Biochemist: The target is an SRPBCC family protein from Alphaproteobacteria: MTDAIQKTIEIKAPVERVWGALTDHEEFGAWFRVRLDGPFVVGGMSRGRMTYPGYENYPWDARVLVMDAPRLFAFEWPHIEAPDEDPDRAAWTRVEFRLEPTPAGTRLTVTESGFDALPPDRRVEFMRRNEGGWAIQLENIKAHVAG

The starting nanobody, numbered sequentially like the target, is: QVQLQESGGGLVQAGGSLRLSCAASGGLSLFAHVAWFRQAPGKAREFAAGIDASSDKTDYEDSVKGRFTISRDNAKNTMYLQMNSLKPEDTAVYYCAANSLFFLYNKVKEKAMDYWGKGTQVTVSS

In silico complex, binder last:
Amino acid sequence: MTDAIQKTIEIKAPVERVWGALTDHEEFGAWFRVRLDGPFVVGGMSRGRMTYPGYENYPWDARVLVMDAPRLFAFEWPHIEAPDEDPDRAAWTRVEFRLEPTPAGTRLTVTESGFDALPPDRRVEFMRRNEGGWAIQLENIKAHVAG
Amino acid sequence: QVQLQESGGGLVQAGGSLRLSCAASGGLSLFAHVAWFRQAPGKAREFAAGIDASSDKTDYEDSVKGRFTISRDNAKNTMYLQMNSLKPEDTAVYYCAANSLFFLYNKVKEKAMDYWGKGTQVTVSS
């Protein structure tokens, strides 16, 4: 069982456009389906609420770690099951977006790590959940940039 | 574009069996939750059975437990509903549905389904 999820997608757009889609909080919210309260600030908390139907009462909480434009965007976020669960009592993982220019555009890699902090019986389920989620969200980012 | 298409509905006598199929054109690996819903005449559509892909757990509406079995075959991109010991009360249009909401666990909810089939009629005569 690995400690990390890693997924890569090729996007036919310049790195600066892909960077904007990831780091502009309104664009991030559009492809992720979250309403963020404000812009990402390194060292600060990003907060918001999901916009996906049936999950509107789930909070978004993330600690912004890195914004090294246009190459590296990272945050950490908690793994909760219920919307009223205390995030300070949850396990947190690190999510990292790395952008590399290519002749045809941008190679975007998402890595989520730190699942060793989860209890073993929950680790498999959370990793399967997030592995599927990142596969879909990379396609959503690509579609968002194209449109 | 993901499409879901049901088959296997029809007329059956009470006590009989039917197996419904739902073919997924984009592949089942795209789905975090797959489910069957049913709508009886004059009633709201309601959950019948579902699978959470992250945990592989199944869930059933109380009135079908022990009689219905949901399953899937990822190689064939198809999910199934085996319906045994059918009752006239099981008469309904049956819909397959799915979503790709992987990051958040929740019980299967109708309003959280992104993809829907067109439905297949099941009629159980007494």

Structural biologist: All structures and binding effects here are computed by a model rather than measured.

Biochemist: The first mutant changes the binder's CDR3: F to R at position 102 and F to L at position 103. F102 lies against target R129, G132, G133 and I136, and F103 sits among F32, W77, N130, G133, W134 and Q137. Should I prioritize it?

Structural biologist: No, predicted binding falls sharply. The model cannot place this mutant reliably. Removing both rings from a largely hydrophobic surface is probably costly, though their effects can't be separated.

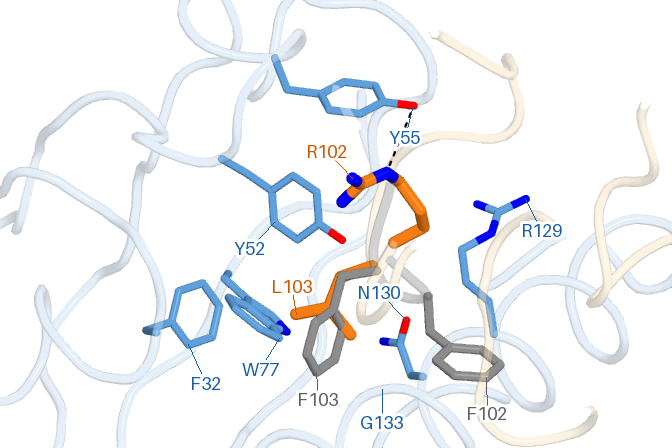
F to R at position 102 and F to L at position 103 near target F32, W77 and R129, with old side chains gray, new ones orange and target residues blue. Here and below, any dashes link polar atoms that lie close in one sampled model; some don't hold up in repeat predictions, and the text doesn't count them.

Biochemist: Take Y to D at position 105 and D to E at position 114, both in CDR3. Y105 only grazes target Y55, Y58, E81, E125 and R129; D114 forms a salt bridge with target R33. Where does this stand against the starting template?

Structural biologist: Ahead in predicted binding, so it becomes the template. D105 packs against and hydrogen-bonds to target Y58, while E114 keeps the salt bridge. Binder L104 trades its Y58 contact for a backbone hydrogen bond to R129. A defined polar contact may beat a loosely held ring, but either mutation could be responsible.

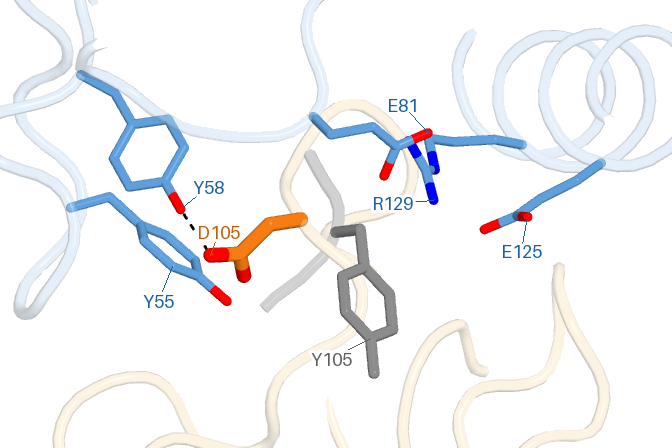
Y to D at position 105, with target Y55, Y58 and R129.

Biochemist: Which way does affinity shift with F to M at position 103, replacing the ring among target F32, W77 and W134?

Structural biologist: Downward, the model predicts. M103 makes a backbone hydrogen bond to target R129 but loses the ring's packing. Methionine is hydrophobic too, so the aromatic shape probably matters.

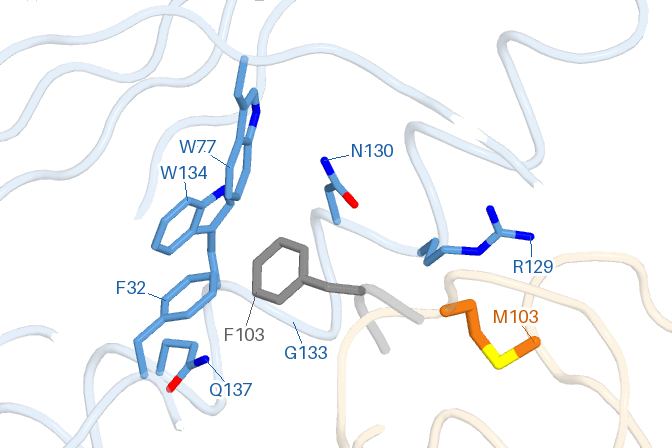
F to M at position 103, with target F32, W77, R129 and W134.

Biochemist: Suppose the template acquires L to R at position 30, in CDR1, where leucine just brushes target I136. Where would binding move?

Structural biologist: Upward, by prediction, and we carry it forward. R30 packs against I136, perhaps because its long hydrocarbon stem reaches better. Binder L104 loses its hydrogen bond to R129, though, so the contacts only partly explain the gain.

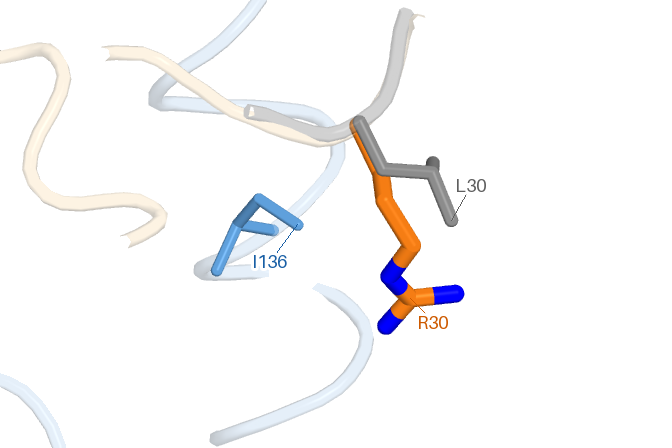
L to R at position 30, beside target I136.

Biochemist: Consider S to D at position 54, in CDR2, with D to K at position 105. S54 hydrogen-bonds to target R128 and R129, and D105 to target Y55 and Y58. Does recognition improve?

Structural biologist: No, predicted recognition is much worse. D54 forms a salt bridge with target R129, and K105 moves to target F126, R129 and N130. Other salt bridges appear, but binder D56 loses its bridge to R128 and L104 leaves target M50. The new charges seem to disrupt more than they add.

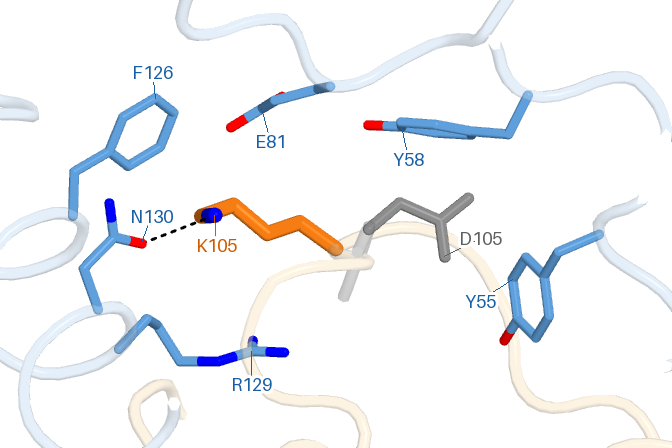
D to K at position 105, with target Y55, Y58, F126, R129 and N130.

Biochemist: Should I prioritize S to N at position 55, in CDR2, plus S to R at position 100, in CDR3? These serines touch target E125 and I136, respectively.

Structural biologist: No, expected binding drops steeply. Both contacts persist, and N55 adds a hydrogen bond to E125. However, binder F103 loses target F32, L104 loses M50, and S54 loses a hydrogen bond to R129. Extra bulk at either position may unseat the loops.

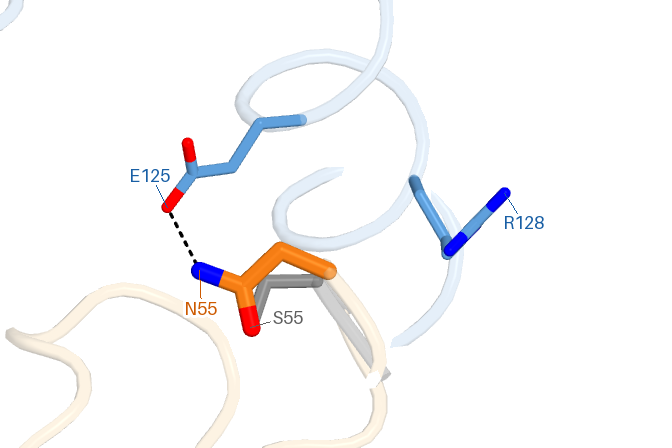
S to N at position 55, with target E125 and R128.

Biochemist: Binder L101, in CDR3, rests against target Y52 and Y55. Where does L to I at position 101 stand relative to the template?

Structural biologist: Ahead in the prediction, making it our template. I101 touches the same tyrosines, and binder K109 loses a hydrogen bond to target G54. The contacts don't explain the gain; isoleucine's branching near the backbone might steady the loop.

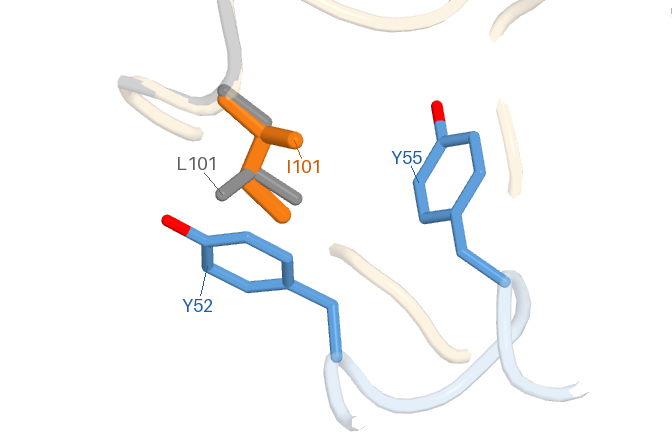
L to I at position 101, with target Y52 and Y55.

Biochemist: Predict the affinity shift for S to Y at position 55 with K to W at position 111. S55 touches target E125, and K111, in CDR3, touches target G54.

Structural biologist: Strongly downward in the model. The new tyrosine contacts target V124, E125 and R128, and W111 contacts target G54 and Y55. Despite some new polar contacts, binder D56 loses its salt bridge to R128 and S54 its hydrogen bond to R129. The larger rings may push CDR2 out of position.

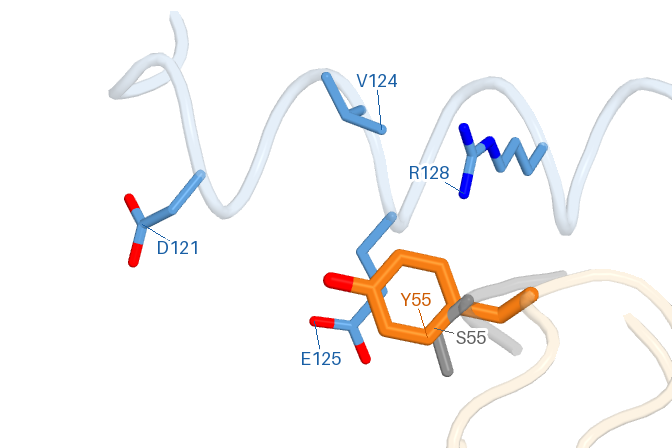
S to Y at position 55 near target V124, E125 and R128, with the old binder laid onto the new pose.

Biochemist: If the template acquires A to T at position 112, where the CDR3 alanine meets target Y55, which way would binding go?

Structural biologist: Most likely downward. T112 touches target G54 as well as Y55, while binder D105 gains contact with Y55 and K109 loses it. That reshuffling suggests little spare room around this tyrosine.

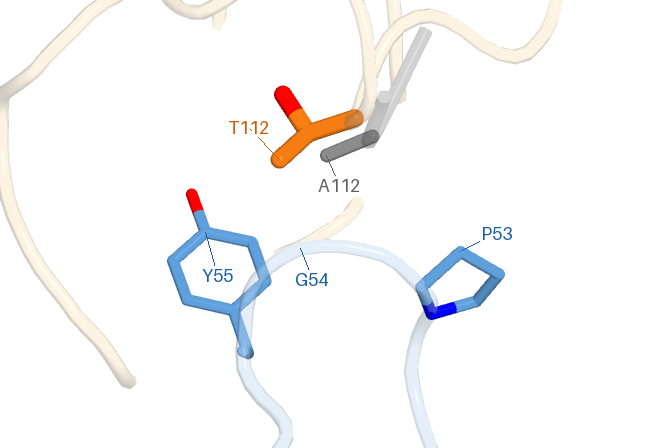
A to T at position 112, with target P53, G54 and Y55.

Biochemist: In CDR3, K107 skims target Y55, while K109 lies against target G54, Y55 and Y58, hydrogen-bonding to the last. Does K to W at positions 107 and 109 improve recognition?

Structural biologist: No, modelled recognition worsens greatly. W107 packs against Y55, but W109 finds no stable contact. The binder shifts, with R30 reaching target N140 and A143 while CDR2 loses contacts with E125 and R129. This loop may suit flexible polar side chains better than rigid rings.

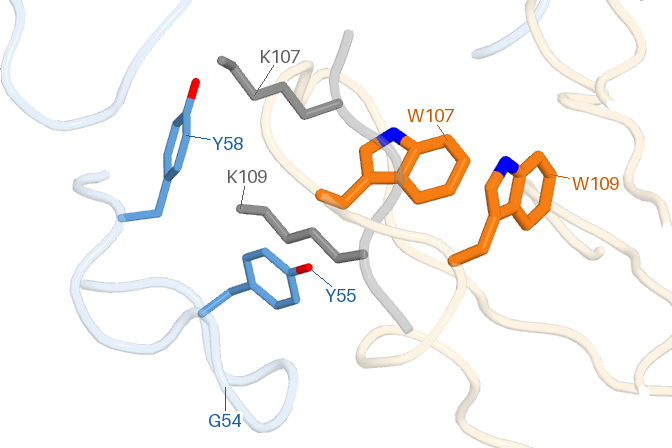
K to W at positions 107 and 109, with target G54, Y55 and Y58.

Biochemist: Is F to R at position 103 worth prioritizing? The template's ring still sits among target F32, W77 and W134.

Structural biologist: No, predicted binding falls a long way. R103 contacts target W77 and N130 and hydrogen-bonds to P78 and H79. Binder F102 leaves R129 and G132 for the pocket F103 occupied, suggesting that this pocket prefers a ring to a charge.

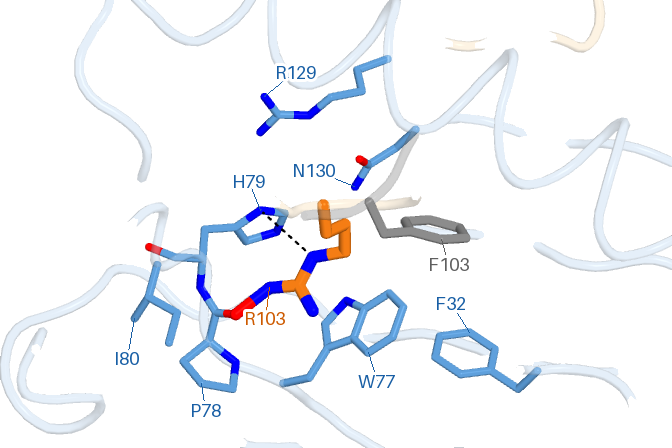
F to R at position 103, with target F32, W77, P78 and H79.

Biochemist: Where does L to G at position 104 with N to G at position 106 stand? In CDR3, L104 packs against target M50, Y55 and Y58, while N106 has only glancing contact with E81, E125 and R129.

Structural biologist: Behind the template in predicted binding. G104 hardly reaches the target, G106 has no lasting contact, and the binder shifts, with F102 moving to target F32 and W77. Lost leucine packing and a floppier loop could both contribute.

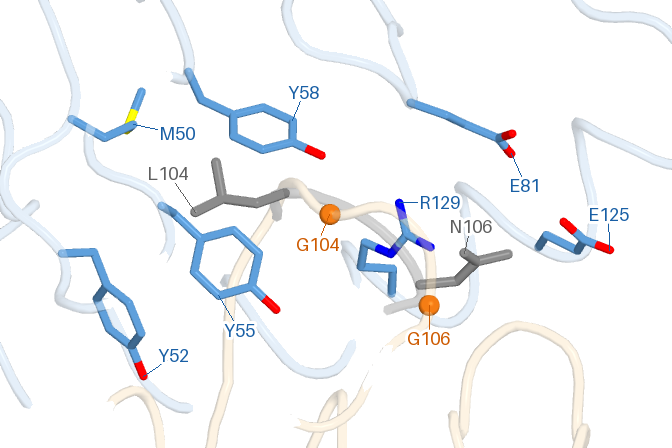
L to G at position 104 and N to G at position 106, with target M50, Y55, Y58 and E81.

Biochemist: Which direction does affinity take with K to L at position 107 and A to K at position 112? K107 grazes target Y55, and A112 rests against it.

Structural biologist: Far downward, by prediction. No trustworthy arrangement emerges, so there are no new contacts to interpret. Crowding at 112 would fit the threonine result, but position 107 may also matter.

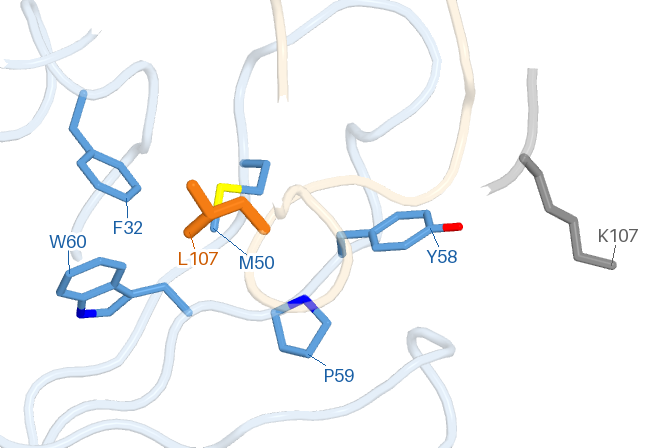
K to L at position 107, with the mutant laid onto the earlier design's pose near target M50, Y58 and W60.

Biochemist: Imagine F to D at position 102 with F to Y at position 103. F102 covers target R129, G132, G133 and I136, and F103 occupies the aromatic pocket. Where would binding move?

Structural biologist: Sharply down, the model expects. D102 forms a salt bridge with R129 but loses the other packing. Y103 hydrogen-bonds to target Q137 and the F32 backbone, leaving W77 and W134 for M50, Y52 and Y55. Binder L104 loses M50 and Y55. The polar gains apparently don't repay the disturbed packing.

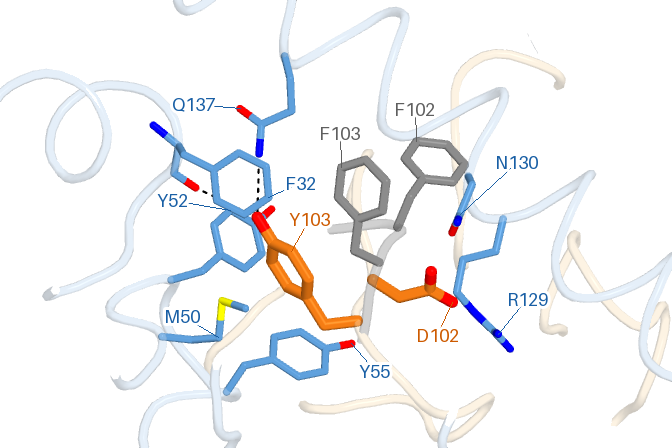
F to D at position 102 and F to Y at position 103, with target F32, Y55, R129 and Q137.

Biochemist: Does S to P at position 54 with K to R at position 109 improve recognition? S54 touches target R129 and hydrogen-bonds to its backbone; K109 contacts target G54, Y55 and Y58.

Structural biologist: Yes, predicted recognition improves, and this becomes the template. P54 packs against target R128 and R129, while R109 hydrogen-bonds to the G54 backbone and touches Y55. R129 also gains a salt bridge from binder D52 and backbone hydrogen bonds from F102 and D105. Proline may stiffen CDR2 usefully, but neither mutation is tested alone.

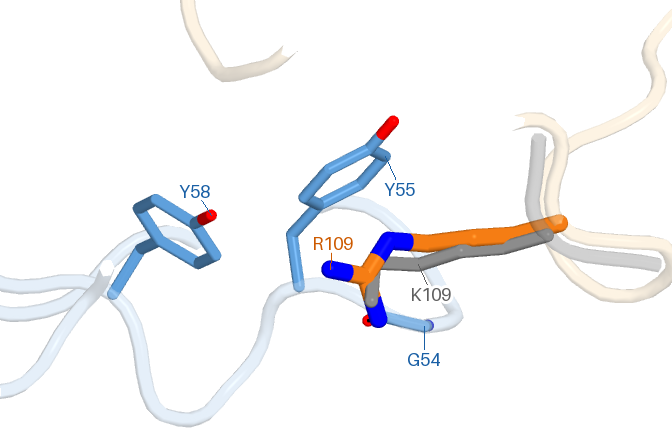
K to R at position 109, with target G54, Y55 and Y58.

Biochemist: Should I prioritize F to V at position 103, where the ring still contacts target F32, W77 and W134?

Structural biologist: No, computed binding falls heavily. V103 touches only target Y55 and R129, and binder F102 loses R129 and G132. Valine is probably too short to fill the pocket and support its neighbor.

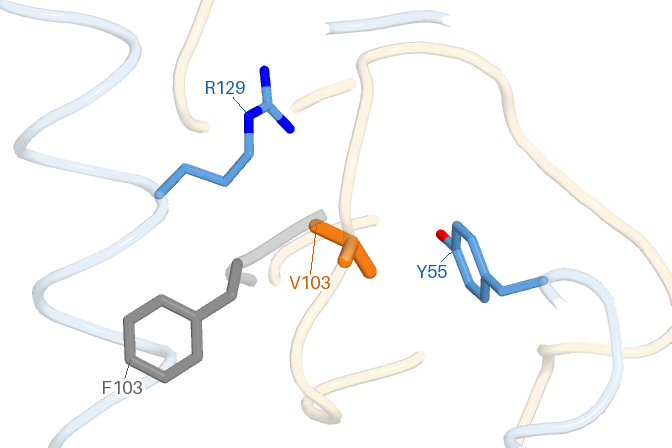
F to V at position 103 near target Y55 and R129, with the old binder laid onto the new pose.

Biochemist: Which design comes out best overall?

Structural biologist: The template carrying R30, P54, I101, D105, R109 and E114, with a confidently modelled interface and predicted binding far above the start: QVQLQESGGGLVQAGGSLRLSCAASGGLSRFAHVAWFRQAPGKAREFAAGIDAPSDKTDYEDSVKGRFTISRDNAKNTMYLQMNSLKPEDTAVYYCAANSIFFLDNKVREKAMEYWGKGTQVTVSS

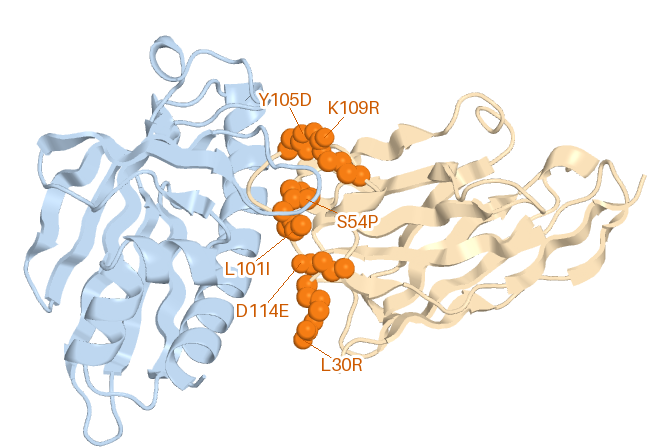
The whole final complex, with the target pale blue, the binder pale orange and side chains that differ from the start as orange spheres.

Biochemist: So what does this target want from a binder?

Structural biologist: The predictions favor a hydrophobic CDR3 core. Binder F103 fills the pocket lined by target F32, W77 and W134, and every replacement tried fares worse. F102 covers the helix around target G132 and G133, while I101 and L104 supply aliphatic packing against target Y52, Y55, Y58 and M50.

Around that core, they favor specific polar contacts: binder D52 and D56 with target R129 and R128, D105 with Y58, and R109 with the G54 backbone. P54 packs against both target arginines. R30 and E114 arrive in improved mutants but hold no clear contacts in the final model.

They also favor keeping binder positions 55, 100 and 112 small, although only 112 is tested alone. They disfavor the paired glycines and tryptophans tried in CDR3, and hydrogen bonds or salt bridges gained at the expense of core packing.